# Side-chain changes in a minibinder against a Sinirhodobacter Hpt protein

The target was an Hpt domain-containing protein from Sinirhodobacter.

Target sequence: MIDWDRVTELRAEVGAEEFAEVVDLFLDEVETTLARLGQTPGQLEDELHFLKGSAWNLGFREFGALCQDGERRCVAGQEASVDPAAVRASYARSKQAFMARAAEFLSAA

Starting binder: DEDDEEEEERRYRIKRAALRVLLRILFILYFPDEEYDERDIDRIVEELMKYRAEEIIKIFEEAAKFFKGRPSFVDGIIERLLRRLERYSQ

In silico complex, binder last:
């Protein structure tokens, strides 16, 4: 679900003291995008593209794979088959898993 | 005084870290085939840190003319992040 090697790498890149706040900033933007996902005609592919790139960078492996699959469907003209609720649910599970272990990274200073 | 200086230094570190993450995401999304190293990103970040949020927004807007296919909602994301980081700088 989460690529913890990527999370560890990101923490090293950002800095241990800055990590939680920086992640929070970008998760806020991801959540803003998810709340509006699929509501603007013609924007779904680009929304999923952004979510995929953010997910890869933050280590949300399973969520990122789902966004990539949805993006591929949009490219194939099958955007109606993308279920925004399923995408939001995948994110919620990933965030819960991330936060359950986040304390290990916050306390590793 | 010292508390103000420590908080300002923390805000500076947050801004720099956030810009680094932002640039990396943009490179992943819009330059997937380009080779770059982290020193290139660091140089860009270091330059951007010299500017206020309004100036950085304009820099990204000018750069967007060269990023065919970048959606306008990503510009909104960049603007919101930069303005939030400016409030951290205040």
């Amino acid at each position: 679900m989460i690529d913890w090697d990527r999370v560890t790498e990101l923490r090293a890149e950002v800095g241990a003291e800055e990590f939680a706040e920086v992640v929070d900033l970008f998760l806020d933007e991801v959540e803003t995008t998810l709340a509006r996902l699929g509501q603007t005609p013609g924007q779904l592919e680009d929304e999923l593209h952004f979510l995929k790139g953010s997910a890869w960078n933050l280590g949300f492996r399973e969520f990122g794979a789902l966004c990539q699959d949805g993006e591929r469907r949009c490219v194939a003209g099958q955007e109606a088959s993308v279920d925004p609720a399923a995408v939001r649910a995948s994110y919620a599970r990933s965030k819960q898993a991330f936060m359950a272990r986040a304390a290990e990274f916050l306390s590793a200073a | 005084d010292e508390d103000d200086e420590e908080e300002e230094e923390r805000r500076y570190r947050i801004k720099r870290a956030a810009l680094r993450v932002l640039l990396r995401i943009l490179f992943i999304l819009y330059f997937p085939d380009e080779e770059y190293d982290e020193r290139d990103i660091d140089r860009i970040v270091e330059e951007l840190m010299k500017y206020r949020a309004e100036e950085i927004i304009k820099i990204f807007e000018e750069a967007a003319k060269f990023f065919k296919g970048r959606p306008s909602f990503v510009d909104g994301i960049i603007e919101r992040l930069l303005r939030r980081l400016e409030r951290y700088s205040q």

Nothing here was measured at the bench: all structures and effects on binding are computed predictions.

## Variant 1

We began with R13→Y and F73→G in the binder. R13 had formed salt bridges with the target's E17 and E18, while F73 lay against its Q43, D46, E47 and F50.

Predicted binding was reduced, so the starting binder remained our working design. Tyrosine still touched E18, but without a salt bridge, and glycine only grazed Q43 and D46. Losing either the charge or the broad ring could explain the drop.

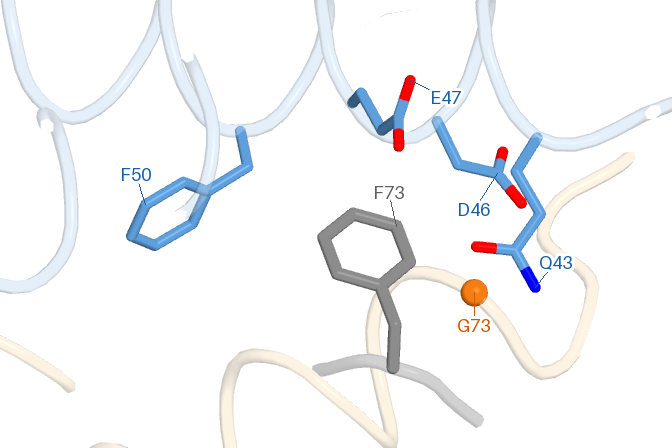
F73→G beside target Q43, D46, E47 and F50, with old side chains gray, new ones orange and target residues blue. The close-ups each come from a single predicted structure, whose polar contacts are dashed; the discussion ignores those that don't recur across predictions.

## Variant 2

Next came A18→G, I77→V and R80→G. A18 had brushed the target's V22, L25 and F26, I77 had rested on its E29 and F50, and R80 had paired with E29.

The modelled interaction got weaker. Valine kept both partners, G18 made only faint contact, and G80 had no steady partner. Two new glycines may also have loosened the binder's helices.

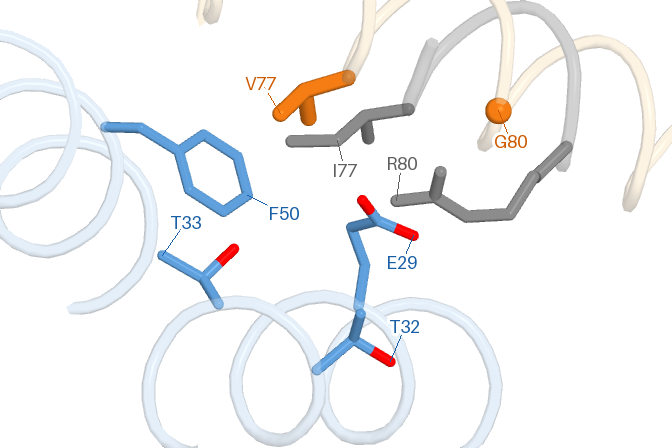
I77→V and R80→G near target E29, T32, T33 and F50.

## Variant 3

F73→M and R80→W replaced the ring beside target F50 and the arginine paired with target E29.

Predicted affinity was much lower, and the binder could not be placed reliably. Methionine lacks a flat face and tryptophan a positive charge, so either may have been a poor substitute.

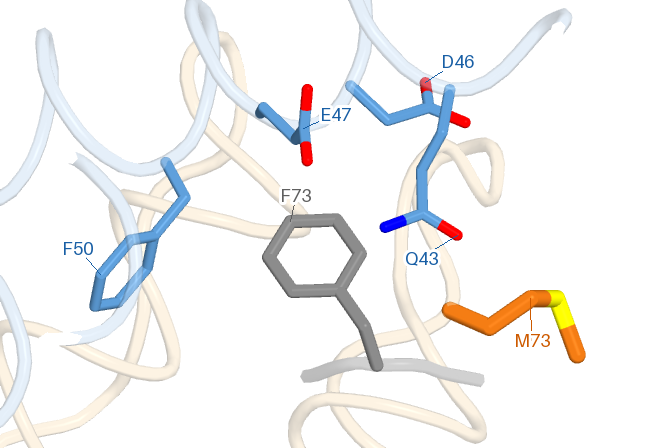
F73→M near target Q43, D46, E47 and F50, with the variant overlaid on the working design's pose.

## Variant 4

R10→Y and I25→P both fell in the binder's first helix. R10 had formed a salt bridge with target E21, and I25 had nestled against target F26, S54 and N57.

Predicted binding was sharply reduced, with no trustworthy arrangement of the complex. Proline cannot donate a backbone hydrogen bond and may have disrupted the helix, though the lost charge could also have mattered.

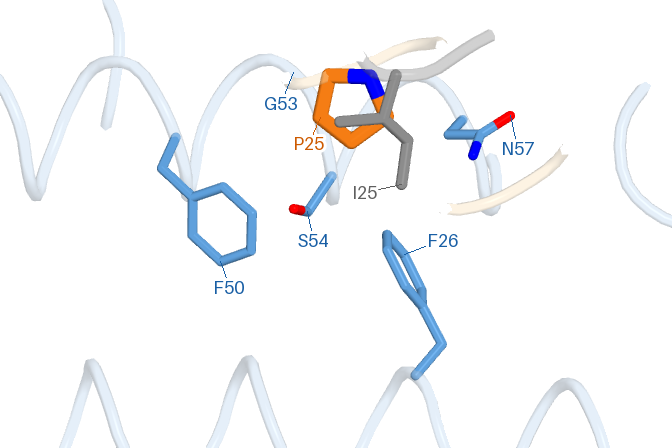
I25→P among target F26, F50, G53, S54 and N57.

## Variant 5

In the fourth helix, we made R80→K and L85→M. R80 had paired with target E29, while L85 only skimmed target L25.

The modelled interaction got much weaker. Lysine preserved the salt bridge, methionine found no steady partner, and binder I25 and Y88 each lost a packing contact. These modest differences do not explain so large a drop.

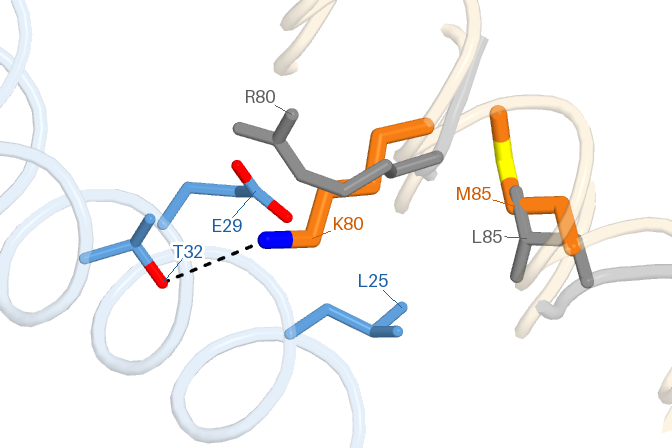
R80→K and L85→M near target L25, E29 and T32.

## Variant 6

This variant combined R10→I, L22→P and R80→M. The arginines had paired with target E21 and E29, respectively, and L22 had leaned on target F26.

Predicted affinity was far lower, and the binder's position was uncertain. Removing two positive charges opposite an acidic surface and putting proline inside a helix were both plausible causes.

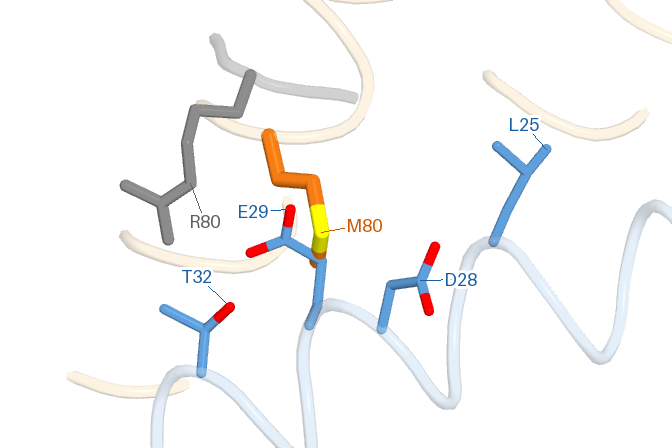
R80→M near target L25, D28, E29 and T32, with the variant overlaid on the working design's pose.

## Variant 7

Here the changes were A17→G, I28→T and G76→R. A17 had touched target V14, I28 had rested against target N57, and G76 had no regular partner.

Predicted binding was improved, and this became the working design. T28 hydrogen-bonded to N57, while G17 only brushed target V14 and V22, and R76 grazed target Q43. A hydroxyl plausibly suited the polar asparagine better than a hydrocarbon did, and arginine may have complemented the acidic surface. We could not separate their contributions.

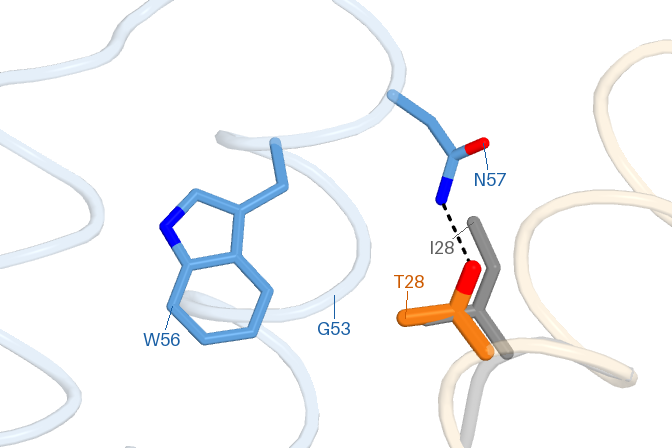
I28→T near target G53, W56 and N57.

## Variant 8

I14→V and R80→A shortened two side chains. I14 had lain against target E18 and E21, and R80 had paired with target E29.

The modelled interaction weakened. The new valine retained both neighbours, whereas alanine hardly reached E29. The missing salt bridge was the more visible loss, although the smaller side chain at 14 may have contributed.

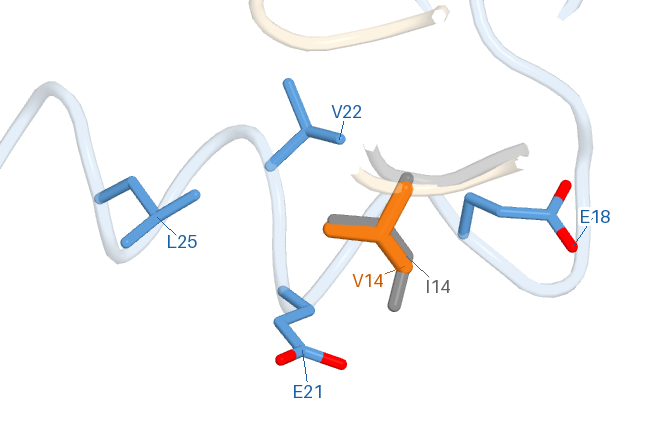
I14→V beside target E18, E21, V22 and L25.

## Variant 9

V21→I and V74→Y enlarged two side chains. V21 had touched target F26, and V74 had only just reached target F50.

Predicted affinity was higher, so both changes joined the working design. I21 reached the target's L10 and N57 as well as F26. Y74 settled against target H49 and F50 and hydrogen-bonded to the F50 backbone. Both probably filled underused space, though neither was tested alone. Nearby, binder I25 shifted from F26 and S54 toward F50, and binder T28 now hydrogen-bonded to H49.

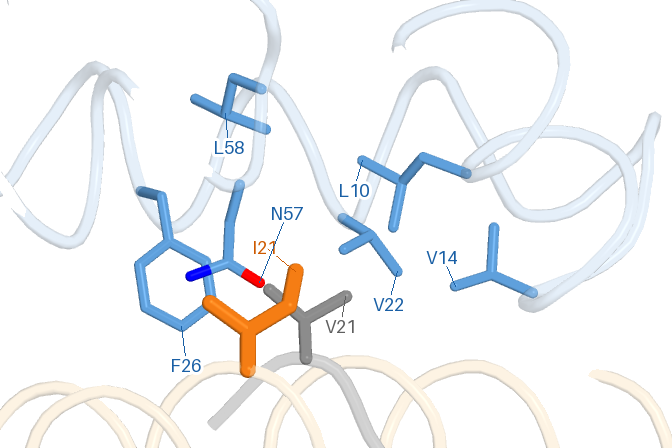
V21→I among target L10, V14, V22, F26, N57 and L58.

## Variant 10

We then tried F73→V and R84→F. F73 had spanned target Q43, D46, E47 and F50, while R84 lay along target L25 and paired with target D28.

The modelled interaction became far weaker. Valine reached only D46 and F50. F84 touched target E21, V22 and L25 but could not form a salt bridge, and binder R10 lost its own bridge to E21. The added hydrophobic contact apparently did not offset these losses.

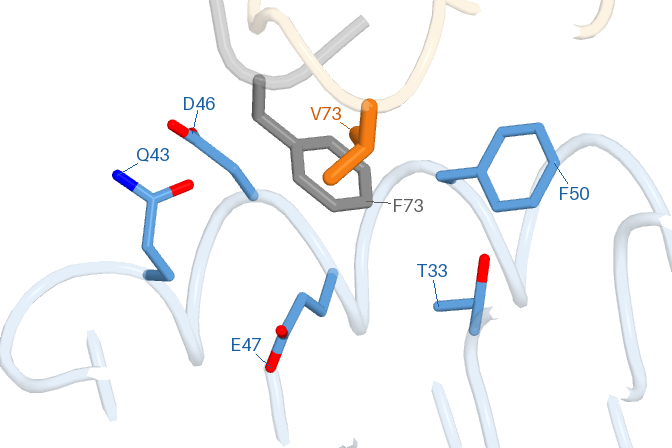
F73→V near target T33, Q43, D46, E47 and F50.

## Variant 11

I14→F, R70→N and L81→F came together. In the working design, I14 touched target E18, E21 and V22, the loop residue R70 had no steady partner, and L81 sat against target L25, F26 and E29.

Predicted binding was greatly reduced. N70 reached target D46, but F14 lost E18 and F81 lost E29. The rigid rings may have fitted less well than the branched side chains they replaced.

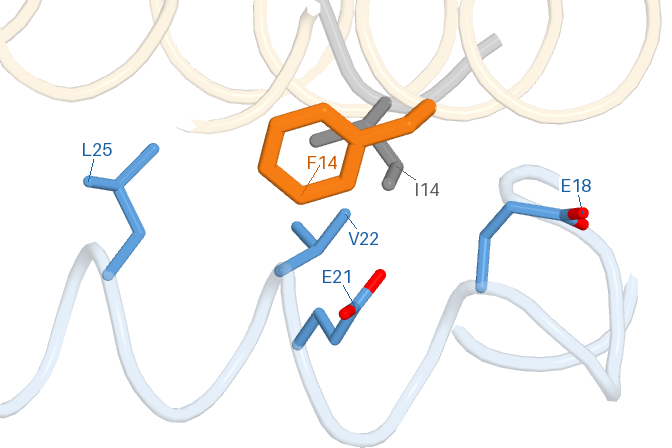
I14→F beside target E18, E21, V22 and L25.

## Variant 12

I14→F was now paired with F73→L, changing the binder's contacts with target E18, E21 and V22 and with the patch around target F50.

Predicted affinity was much lower, and no dependable binding position emerged. Both sites stayed hydrophobic, which suggested that shape mattered at one or both.

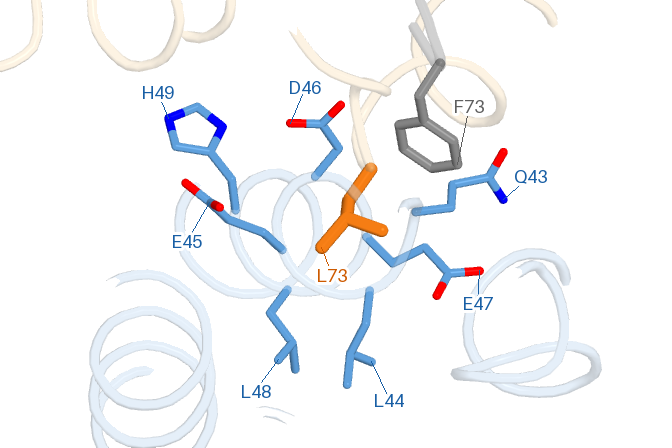
F73→L near target Q43 through H49, with the variant overlaid on the working design's pose.

## Variant 13

This time we made just I14→F and R70→N, replacing the isoleucine against target E18, E21 and V22 and the loop arginine with no steady partner.

The modelled interaction was much weaker, so this pair was costly even without L81→F. F14 kept only E18, N70 had no lasting contact, and binder R80, L81 and L85 each lost a packing contact. The ring may have unsettled the fit, but an effect of the lost loop charge remained possible.

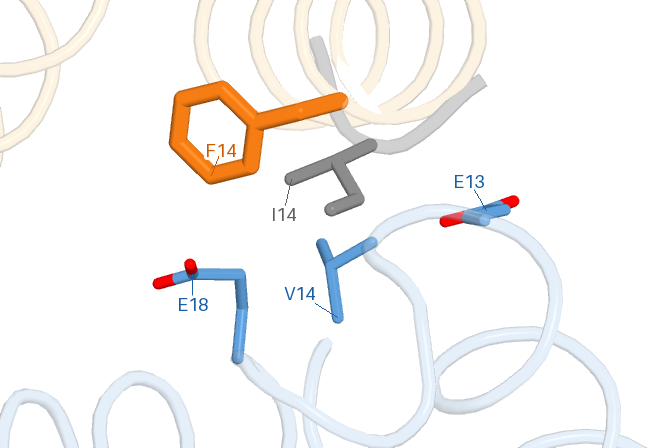
I14→F near target E13, V14 and E18, with the working design overlaid on the new pose.

## Variant 14

I25→L and R84→L introduced two leucines. I25 had rested on target F50 and G53, and R84 had contacted target L25 and D28.

Predicted binding was severely reduced, leaving the binder's placement in doubt. Leucine at 84 could not pair with D28, and its different branching might have fitted poorly at 25.

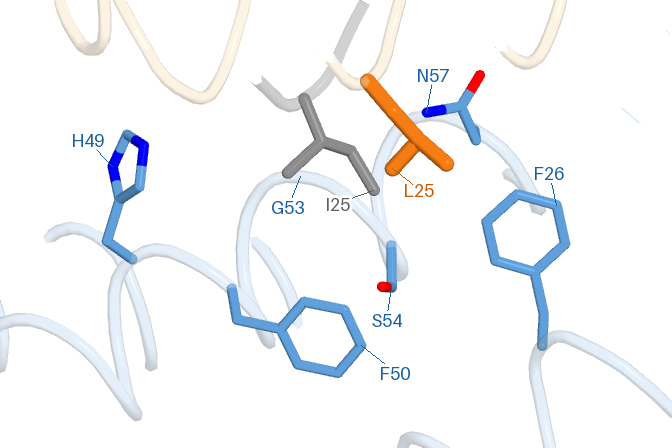
I25→L among target F26, H49, F50, G53, S54 and N57.

## Variant 15

I14→W and F73→Y enlarged the residue beside target E18, E21 and V22 and added a hydroxyl to the ring beside target F50.

Predicted affinity ended up far lower. Tryptophan traded E21 for target L25. Tyrosine hydrogen-bonded to target T33 but kept only E47 of its former partners. Binder I25 also lost F50, and T28 lost its bond to target H49, suggesting that the extra bulk had disturbed the wider interface.

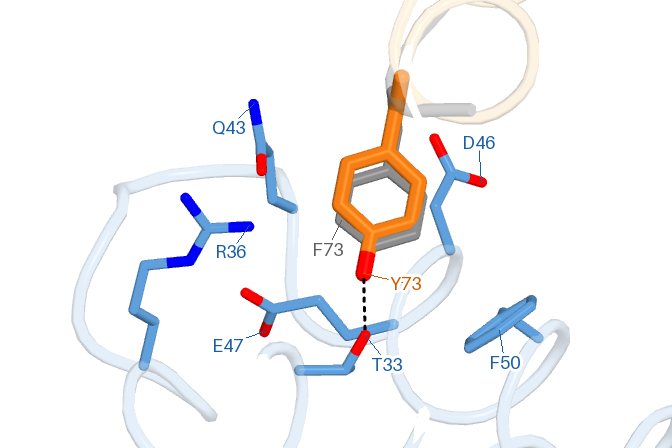
F73→Y near target T33, R36, Q43, D46, E47 and F50.

## Variant 16

We combined I14→F, T28→D and F73→L. T28 had hydrogen-bonded to target H49, with I14 beside target E18, E21 and V22, and F73 across the F50 patch.

The modelled interaction got far weaker, and the binder shifted. The new aspartate kept the H49 bond, but F14 now touched target V14 and E18, and L73 reached only E47 and F50. Binder R10 and R76 found new salt bridges, which apparently could not make up for the altered fit.

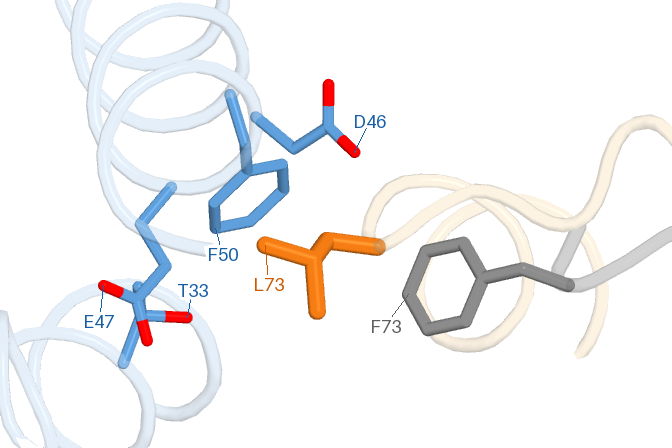
F73→L near target T33, D46, E47 and F50, with the working design overlaid on the new pose.

## Variant 17

F73→L, L81→F and R84→L all lay in the fourth helix. F73 had covered the target's F50 patch, L81 had touched its L25, F26 and E29, and R84 its L25 and D28.

Predicted binding was heavily reduced, and the complex could not be modelled with confidence. Reshaping two hydrophobic contacts while removing a salt bridge may have left this helix poorly matched.

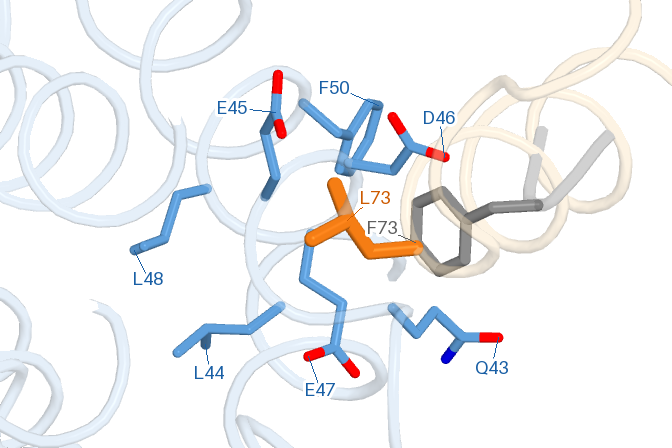
F73→L near target Q43 through L48 and F50, with the variant overlaid on the working design's pose.

## Variant 18

With I77→R and L81→F, we changed two neighbours of target E29. I77 had also touched target F50, and L81 target L25 and F26.

Predicted affinity was considerably lower. R77 kept F50, reached target T33 and formed a salt bridge with target D46, but both new residues lost E29. Binder I21 and R24 also lost their contacts with target N57. The larger side chains may have changed how both helices sat.

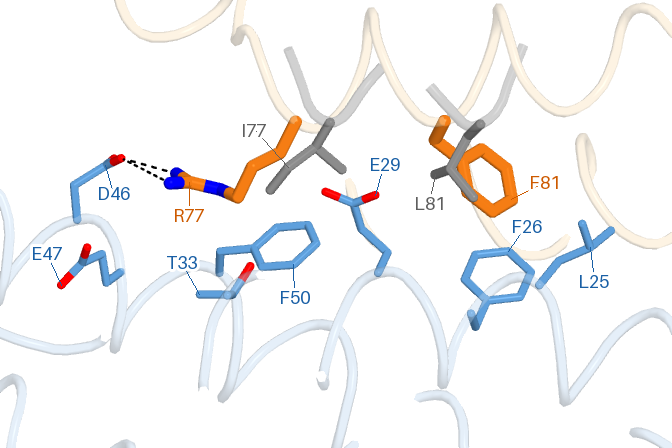
I77→R and L81→F near target L25, F26, E29, T33, D46, E47 and F50.

## Variant 19

Here we made R20→K, I41→V and R84→L. R20 had paired with target E13, I41 in the second helix had no steady target contact, and R84 had touched target L25 and paired with D28.

The modelled interaction was much weaker, with no reliable placement. The first two changes were conservative, making the loss of R84 a reasonable but unproven explanation.

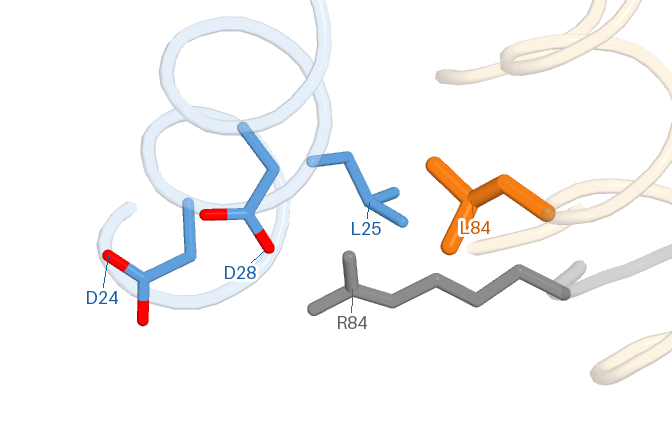
R84→L near target D24, L25 and D28, with the variant overlaid on the working design's pose.

## What this target wants from a binder

The best design was variant 9, carrying A17→G, V21→I, I28→T, V74→Y and G76→R. Together, these made its predicted binding far stronger than the starting binder's, with a confidently modelled interface.

Final binder: DEDDEEEEERRYRIKRGALRILLRILFTLYFPDEEYDERDIDRIVEELMKYRAEEIIKIFEEAAKFFKGRPSFYDRIIERLLRRLERYSQ

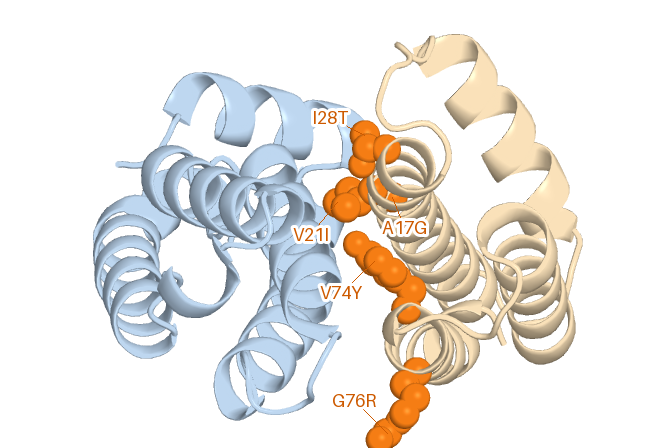
The final complex, with the target pale blue, the binder pale orange and side chains that differ from the start as orange spheres.

The predictions favored two helices fitted closely over the target's L25, F26 and F50. Branched hydrophobic side chains suited binder positions 14, 21, 25, 77 and 81, with isoleucine at the first four and leucine at the last. Phenylalanine at 73 and tyrosine at 74 supplied rings beside F50, and threonine at 28 offered a small polar partner for target H49.

Around that center, the predictions favored positive charge. Binder R10 paired with target E21, R13 with E18, R20 and R24 with E13, R80 with E29, and R84 with D28.

They disfavored prolines in the first helix, large rings at 14 or 81, and every tested replacement of F73, R80 or R84. Because changes always came in groups, these are patterns rather than verdicts on single residues. Predicted binding improved when new contacts were added and most of the existing fit was preserved.